# Nanobody mutations against an Actinomycetes thioredoxin family protein

Target, a thioredoxin family protein from Actinomycetes: MTRQRRQIILLTQADCALCDHAKRVLVRVAADHPLAVEEIGLDTPAGRDLAVRHGVLFAPGVLLDGTPFGYGRLSEKKLRKALTRHAPPRTHE

Starting nanobody, numbered sequentially along the chain: EVQLVESGGGLVQPGGSLRLSCAASGSISNIDAMAWYRQAPGKGRELVAGIISDGSTNYADSVKGRFTISRDNAKNTLYLQMNSLRPEDTAVYYCAFREALDGGGWGPPYWGQGTLVTVSS

This is the structural model for those sequences.
Amino acid sequence: MTRQRRQIILLTQADCALCDHAKRVLVRVAADHPLAVEEIGLDTPAGRDLAVRHGVLFAPGVLLDGTPFGYGRLSEKKLRKALTRHAPPRTHE
Amino acid sequence: EVQLVESGGGLVQPGGSLRLSCAASGSISNIDAMAWYRQAPGKGRELVAGIISDGSTNYADSVKGRFTISRDNAKNTLYLQMNSLRPEDTAVYYCAFREALDGGGWGPPYWGQGTLVTVSS
């Protein structure tokens, strides 16, 4: 049975140990859950806009299916729990 | 209603210093992150510095070594010490506070209305 691919945006800075940690978590979780991961630097126009829009105050920022999930240290347990739940319906089909 | 009020902006010569303050005018429970953003004329807002509840900080590369973010542990007050100011630092500076949601998560930040910093050669 094909599971729906979930979208992750990882908002990063240079020289960011917590960003490196988050990447390792995402690699592990992607082995068990279909993920599409996009890394966007906070020093780019797109990253700045997303940070302002979603209120990211500390790197890294993590968006799951377009909504704020977390910032700073990414918890593998919290992420896996969120991925096993049915995703909330989007406002438009 | 909570409002964030920035102060300490002004006109300063290159190489000078300013200290910005940001205070809440109401009650905010359970603050988990605070930050300064800035917006230069004709540009988007950018994250300048952040501080989280365990005291960890991070900074944009353009301000590292010159700016210091800090908070008053007894109050929900945020500071930005800006040293060795350059014309490129000219911007409206905004503070932002994030309140943790019940059950652990993150909510939308509160934003201040901004304070203007002008560094004029």

All structures here are computed rather than measured, so every effect on binding is a prediction.

## Glutamine in place of Ala33, aspartate in place of Ile52

With these two mutations, the modelled interface deteriorates sharply. In the starting nanobody, Ala33 in CDR1 rests against target Leu57 and Tyr71, and Ile52 in CDR2 against target Phe58. The variant has no reliable pose. Polar groups probably suit these hydrophobic contacts poorly, though either mutation could be responsible.

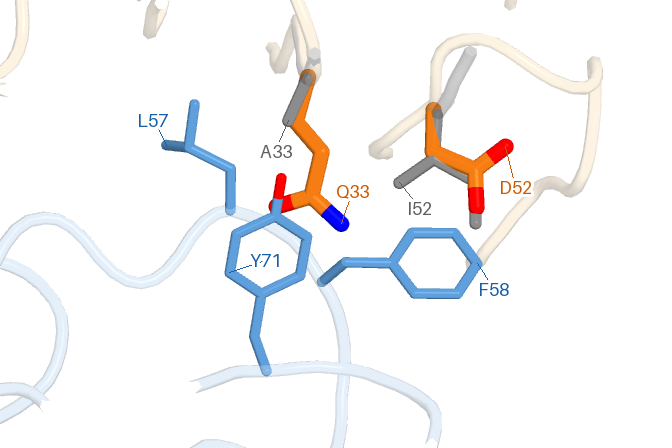
Gln33 and Asp52 overlaid on the starting pose near target Leu57, Phe58 and Tyr71, with old side chains gray, new ones orange and target residues blue. Dashes in these pictures mark polar contacts in a single prediction; the description keeps to bonds found in a majority of the models.

## Phenylalanine in place of Ala35

Phenylalanine at this CDR1 position comes out far behind in the prediction. The alanine's methyl group meets target Leu57, whereas the variant cannot be placed with confidence. Although also hydrophobic, the ring probably needs more room than is available.

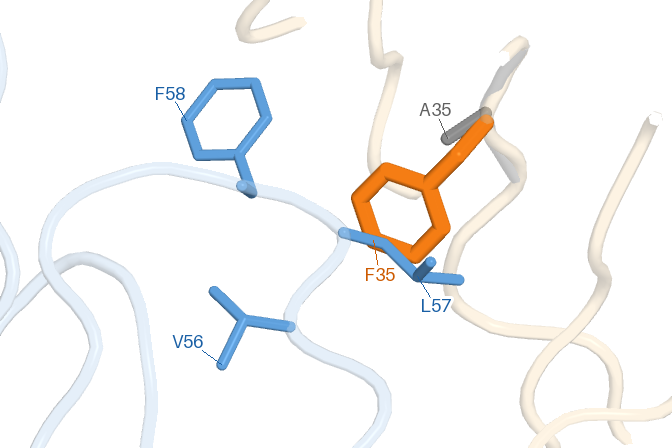
Phe35 overlaid on the starting pose near target Val56, Leu57 and Phe58.

## Leucine in place of Ala35, aspartate in place of Gly104

This pair is predicted to be strongly deleterious. Ala35 contacts target Leu57, while Gly104 in CDR3 only grazes target Lys78; with both replaced, no dependable pose emerges. Crowding at 35 would fit the phenylalanine result, but the aspartate may contribute too.

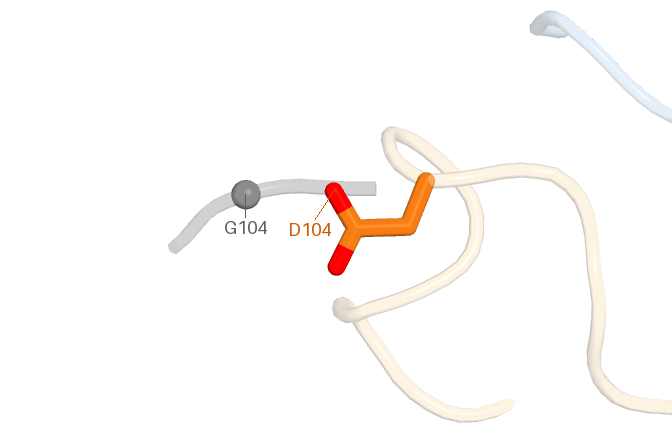
Asp104 overlaid on the starting pose, with no target residue close enough to draw.

## Aspartate in place of Gly105, glutamine in place of Trp106

The modelled interface improves with these CDR3 mutations, and the variant becomes the working design. Gly105 only brushed target Lys78, and Asp105 has no consistent partner. Trp106 hydrogen-bonded to the backbone of target His54 and lay across Val56 and Pro68 through Tyr71, whereas Gln106 rests on Tyr71 alone. The reduced contact does not explain the gain, and neither mutation can be credited separately.

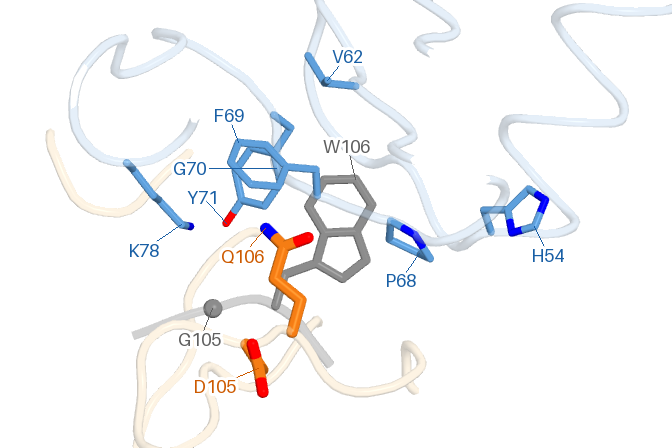
Asp105 and Gln106 with target His54, Pro68 through Tyr71, and Lys78.

## Proline in place of Ala35, tryptophan in place of Ser56

Together these mutations are predicted to bind far more weakly than the working design. Ala35 sits against target Leu57 and Ser56 in CDR2 skims target Phe58, but the variant's pose is uncertain. Proline could disturb the local backbone, or tryptophan could be too bulky.

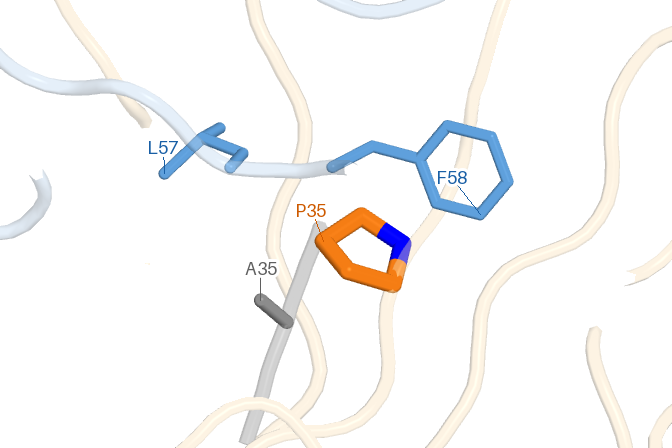
Pro35 with target Leu57 and Phe58.

## Tyrosine in place of Gln106

This mutation is predicted to be neutral, so glutamine stays. The tyrosine extends the contact from target Tyr71 to Phe69 and Gly70 as well. Covering more of this surface apparently adds little.

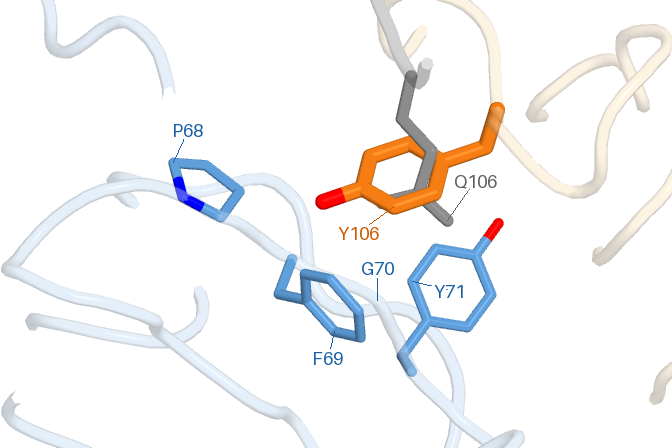
Tyr106 with target Pro68, Phe69, Gly70 and Tyr71.

## Tyrosine in place of Ile52

The tyrosine variant is markedly inferior by the score. Isoleucine nestles against target Phe58, and replacing it leaves no credible pose. Aromatic rings can pair well, but this site seems to suit a more compact, aliphatic side chain.

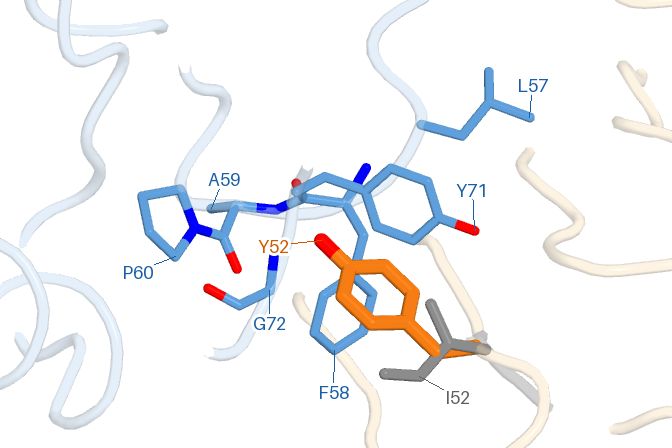
Tyr52 overlaid on the working design's pose near target Leu57, Phe58 and Tyr71.

## Valine in place of Ile51

Valine comes out level in the prediction and is not adopted. Both side chains at this CDR2 position make only marginal contact with target Phe58, which probably explains why losing one carbon matters little.

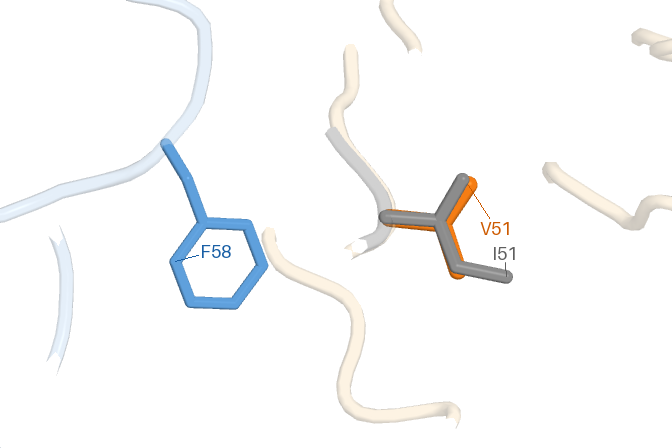
Val51 with target Phe58.

## Aspartate in place of Gly50

Here the modelled interface deteriorates severely. Gly50, at the base of CDR2, lies just within reach of target Leu57 and Phe58, and the aspartate variant finds no reliable pose. A likely reason is that glycine leaves space for those hydrophobic side chains, where aspartate adds both bulk and charge.

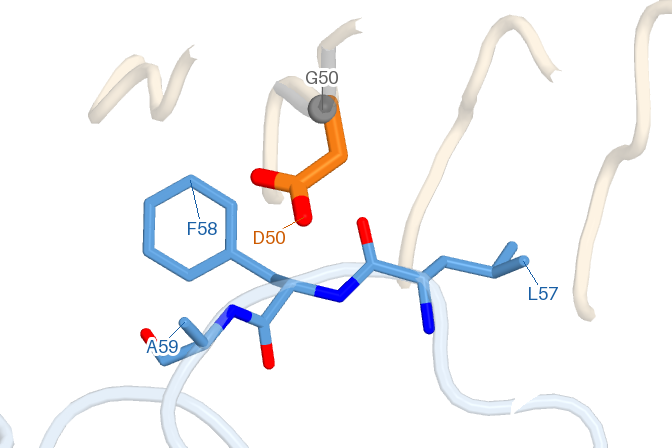
Asp50 overlaid on the working design's pose near target Leu57, Phe58 and Ala59.

## Arginine in place of Thr57

By the score, arginine is about equal to threonine, which is retained. Either residue at this CDR2 position only brushes target Phe58. The long, charged side chain gains no partner, suggesting that it points away from the interface.

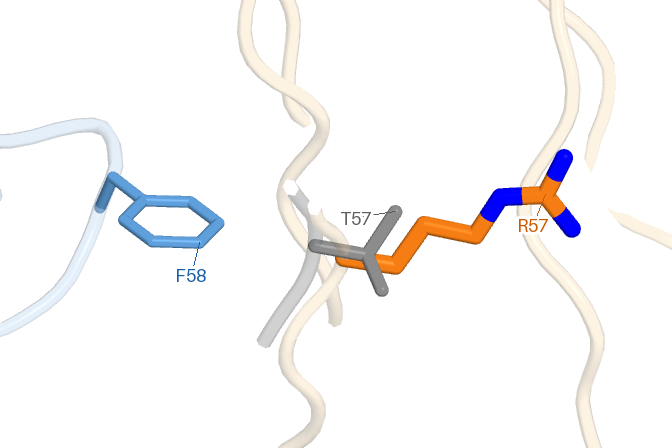
Arg57 with target Phe58.

## Isoleucine in place of Ser56

This variant is predicted to bind more tightly and becomes the working design. Where the small, polar serine hardly reached target Phe58, isoleucine packs against the ring. Covering more of that hydrophobic surface is the probable source of the gain.

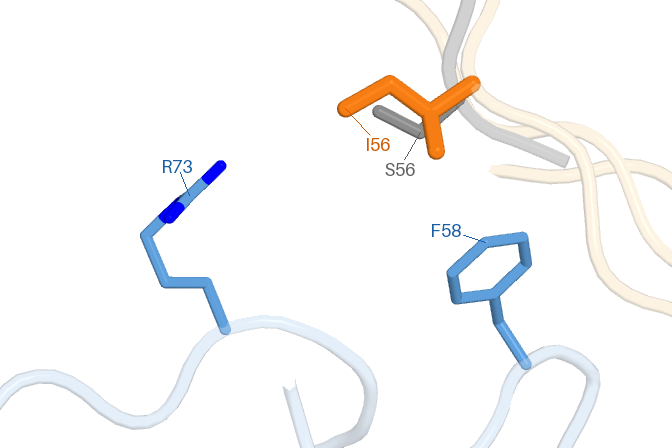
Ile56 with target Phe58 and Arg73.

## Lysine in place of Arg98

The modelled interface is essentially unchanged, and arginine stays at this CDR3 position. Both residues hydrogen-bond to the backbone of target His54 and Gly55 and lie against Leu57 and Tyr71; lysine also packs against Gly55. Either long, positive donor seems adequate. Elsewhere, nanobody Asn58 gains a hydrogen bond to the backbone of target Ala59, while nanobody Asp61 approaches the like-charged target Asp43.

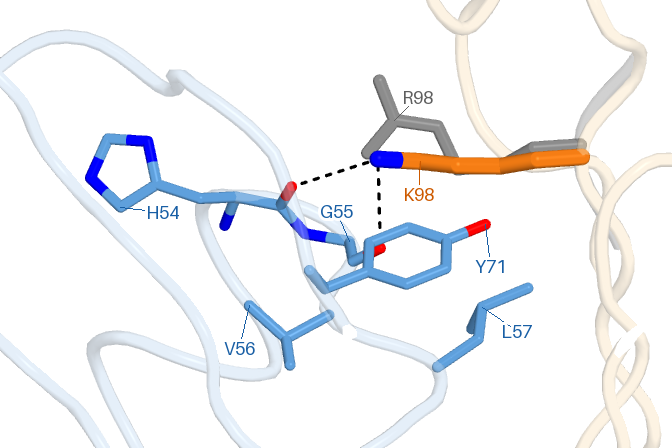
Lys98 with target His54, Gly55, Leu57 and Tyr71.

## Lysine in place of Ile52, tryptophan in place of Gln106

The pair comes out behind in the prediction and is dropped. Lys52 still contacts target Phe58, Trp106 widens the contact from target Tyr71 to Pro68 through Tyr71, and the hydrogen bond from nanobody Asn58 to target Ala59 appears again. A charge beside Phe58 may be costly, but tryptophan was also present before the earlier CDR3 gain, so either could be at fault.

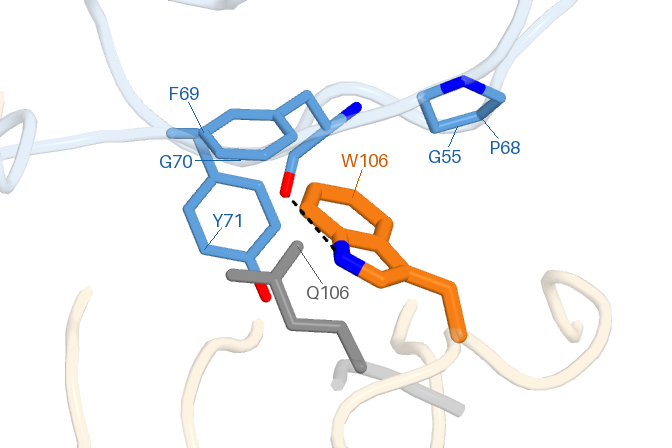
Trp106 with target Gly55 and Pro68 through Tyr71.

## Leucine in place of Ile56

Leucine is predicted to be beneficial, and this variant becomes the working design. It keeps the contact with target Phe58 and also reaches target Leu18, plausibly because it branches farther from the backbone. Elsewhere, nanobody Asp105 forms a salt bridge with target Lys78 and nanobody Asn58 bonds to the target Ala59 backbone, although nanobody Asp61 moves near target Asp43. These shifts may also affect the result.

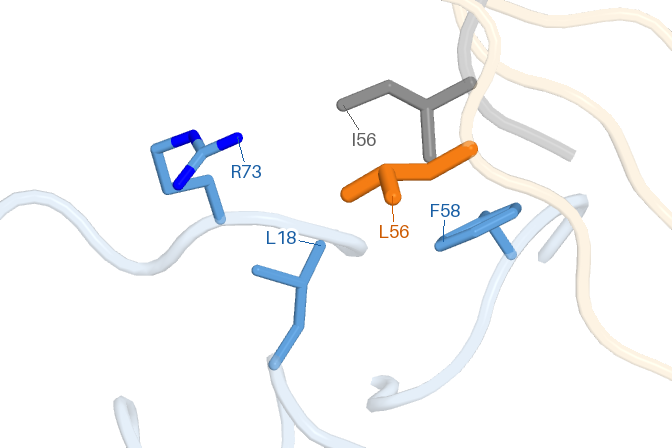
Leu56 with target Leu18, Phe58 and Arg73.

## Methionine in place of Ala96

The methionine variant falls far behind in the prediction. Ala96, at the base of CDR3, touches target Leu57 only lightly, and the longer side chain yields no trustworthy pose. A light contact evidently need not mean that there is space to fill.

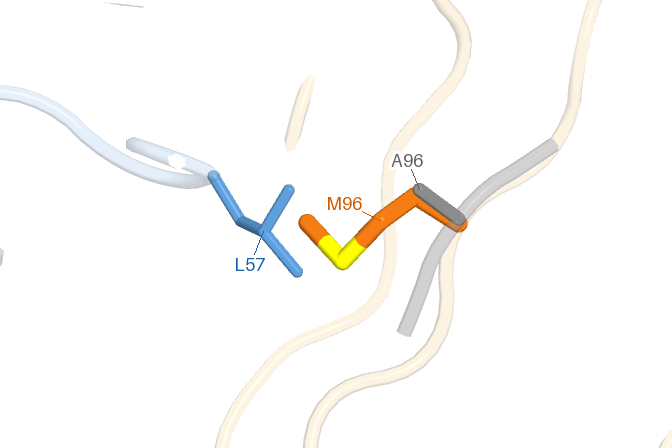
Met96 overlaid on the working design's pose near target Leu57.

## Methionine in place of Ala33

This mutation is predicted to weaken binding greatly. Alanine fits against target Leu57 and Tyr71, whereas methionine leaves the pose uncertain. Since the variant carrying polar glutamine here also fared badly, size is the likelier constraint than polarity.

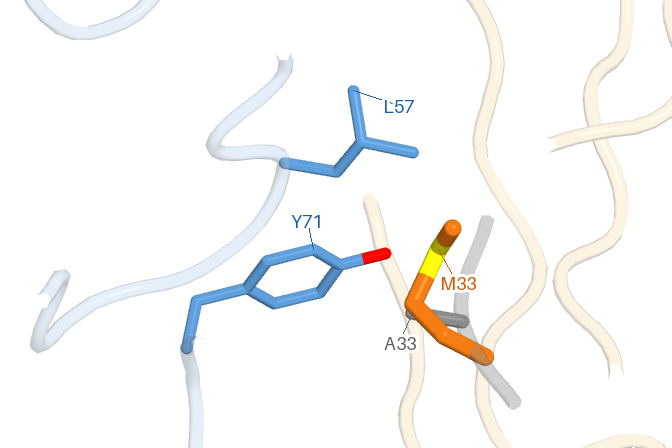
Met33 with target Leu57 and Tyr71.

## Tyrosine in place of Asn58, valine in place of Ala96

The combination is far inferior by the score and is not kept. Tyr58 in CDR2 retains the contact with target Phe58 and adds target Gln13, but loses asparagine's hydrogen bond to the Ala59 backbone. Val96 presses more closely on target Leu57 than alanine did, and nanobody Leu56 loses its contact with target Phe58. Either larger side chain may displace the binder.

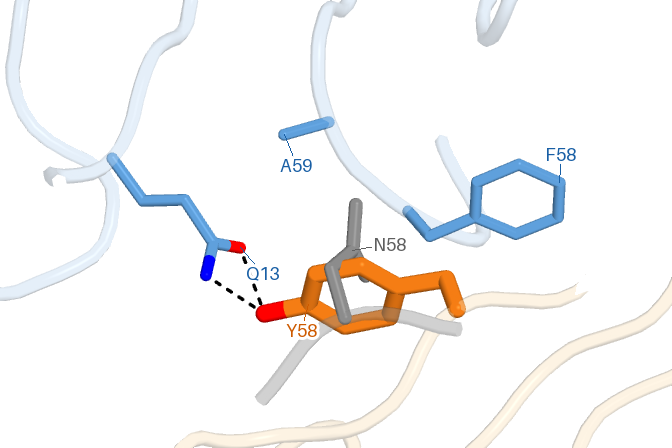
Tyr58 with target Gln13, Phe58 and Ala59.

## The resulting design and what the target wants

The best design carries leucine in place of Ser56, aspartate in place of Gly105 and glutamine in place of Trp106. It has a confidently modelled interface and comes out far ahead of the start in the prediction.

Final nanobody: EVQLVESGGGLVQPGGSLRLSCAASGSISNIDAMAWYRQAPGKGRELVAGIISDGLTNYADSVKGRFTISRDNAKNTLYLQMNSLRPEDTAVYYCAFREALDGGDQGPPYWGQGTLVTVSS

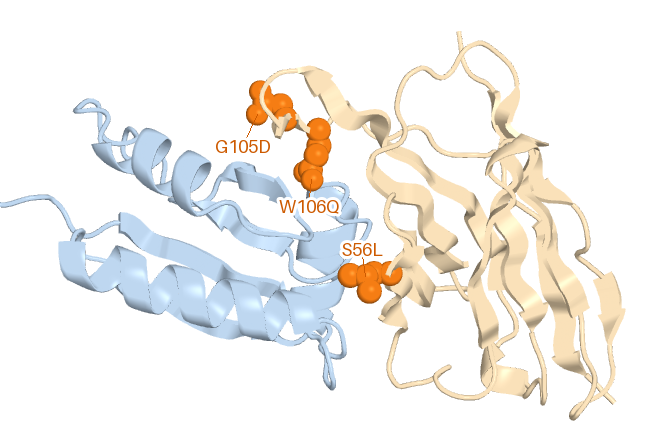
The whole final complex, with the target pale blue, the nanobody pale orange and the side chains that differ from the start as orange spheres.

The predictions favor a close fit around target Leu57 and Phe58. Near Leu57, they prefer the nanobody's small Ala33, Ala35, Gly50 and Ala96, alongside framework Leu47. Around Phe58, they favor aliphatic side chains at nanobody positions 52 and 56, with Leu56 also reaching target Leu18, and a compact Asn58 that bonds to the target Ala59 backbone.

Position 98 suits arginine or lysine, bonding to the backbone of target His54 and Gly55. Target Tyr71 takes hydrogen bonds from nanobody Asp32 and Gln106, and tyrosine does about as well at 106. Framework Tyr37, Arg45 and Trp111 cover target Val52. Salt bridges join nanobody Glu46, Asp54, Lys64 and Asp105 to target Arg48, Arg73, Asp15 and Lys78, respectively, though their individual value is untested.

The models argue against enlarging the small residues around target Leu57, adding charge at nanobody position 50 or putting tyrosine at 52. Variants with a charge at 52 also fare poorly, though always alongside a second mutation. The clearest predicted gains come from extending hydrophobic contact at nanobody position 56 while leaving the close-fitting center intact.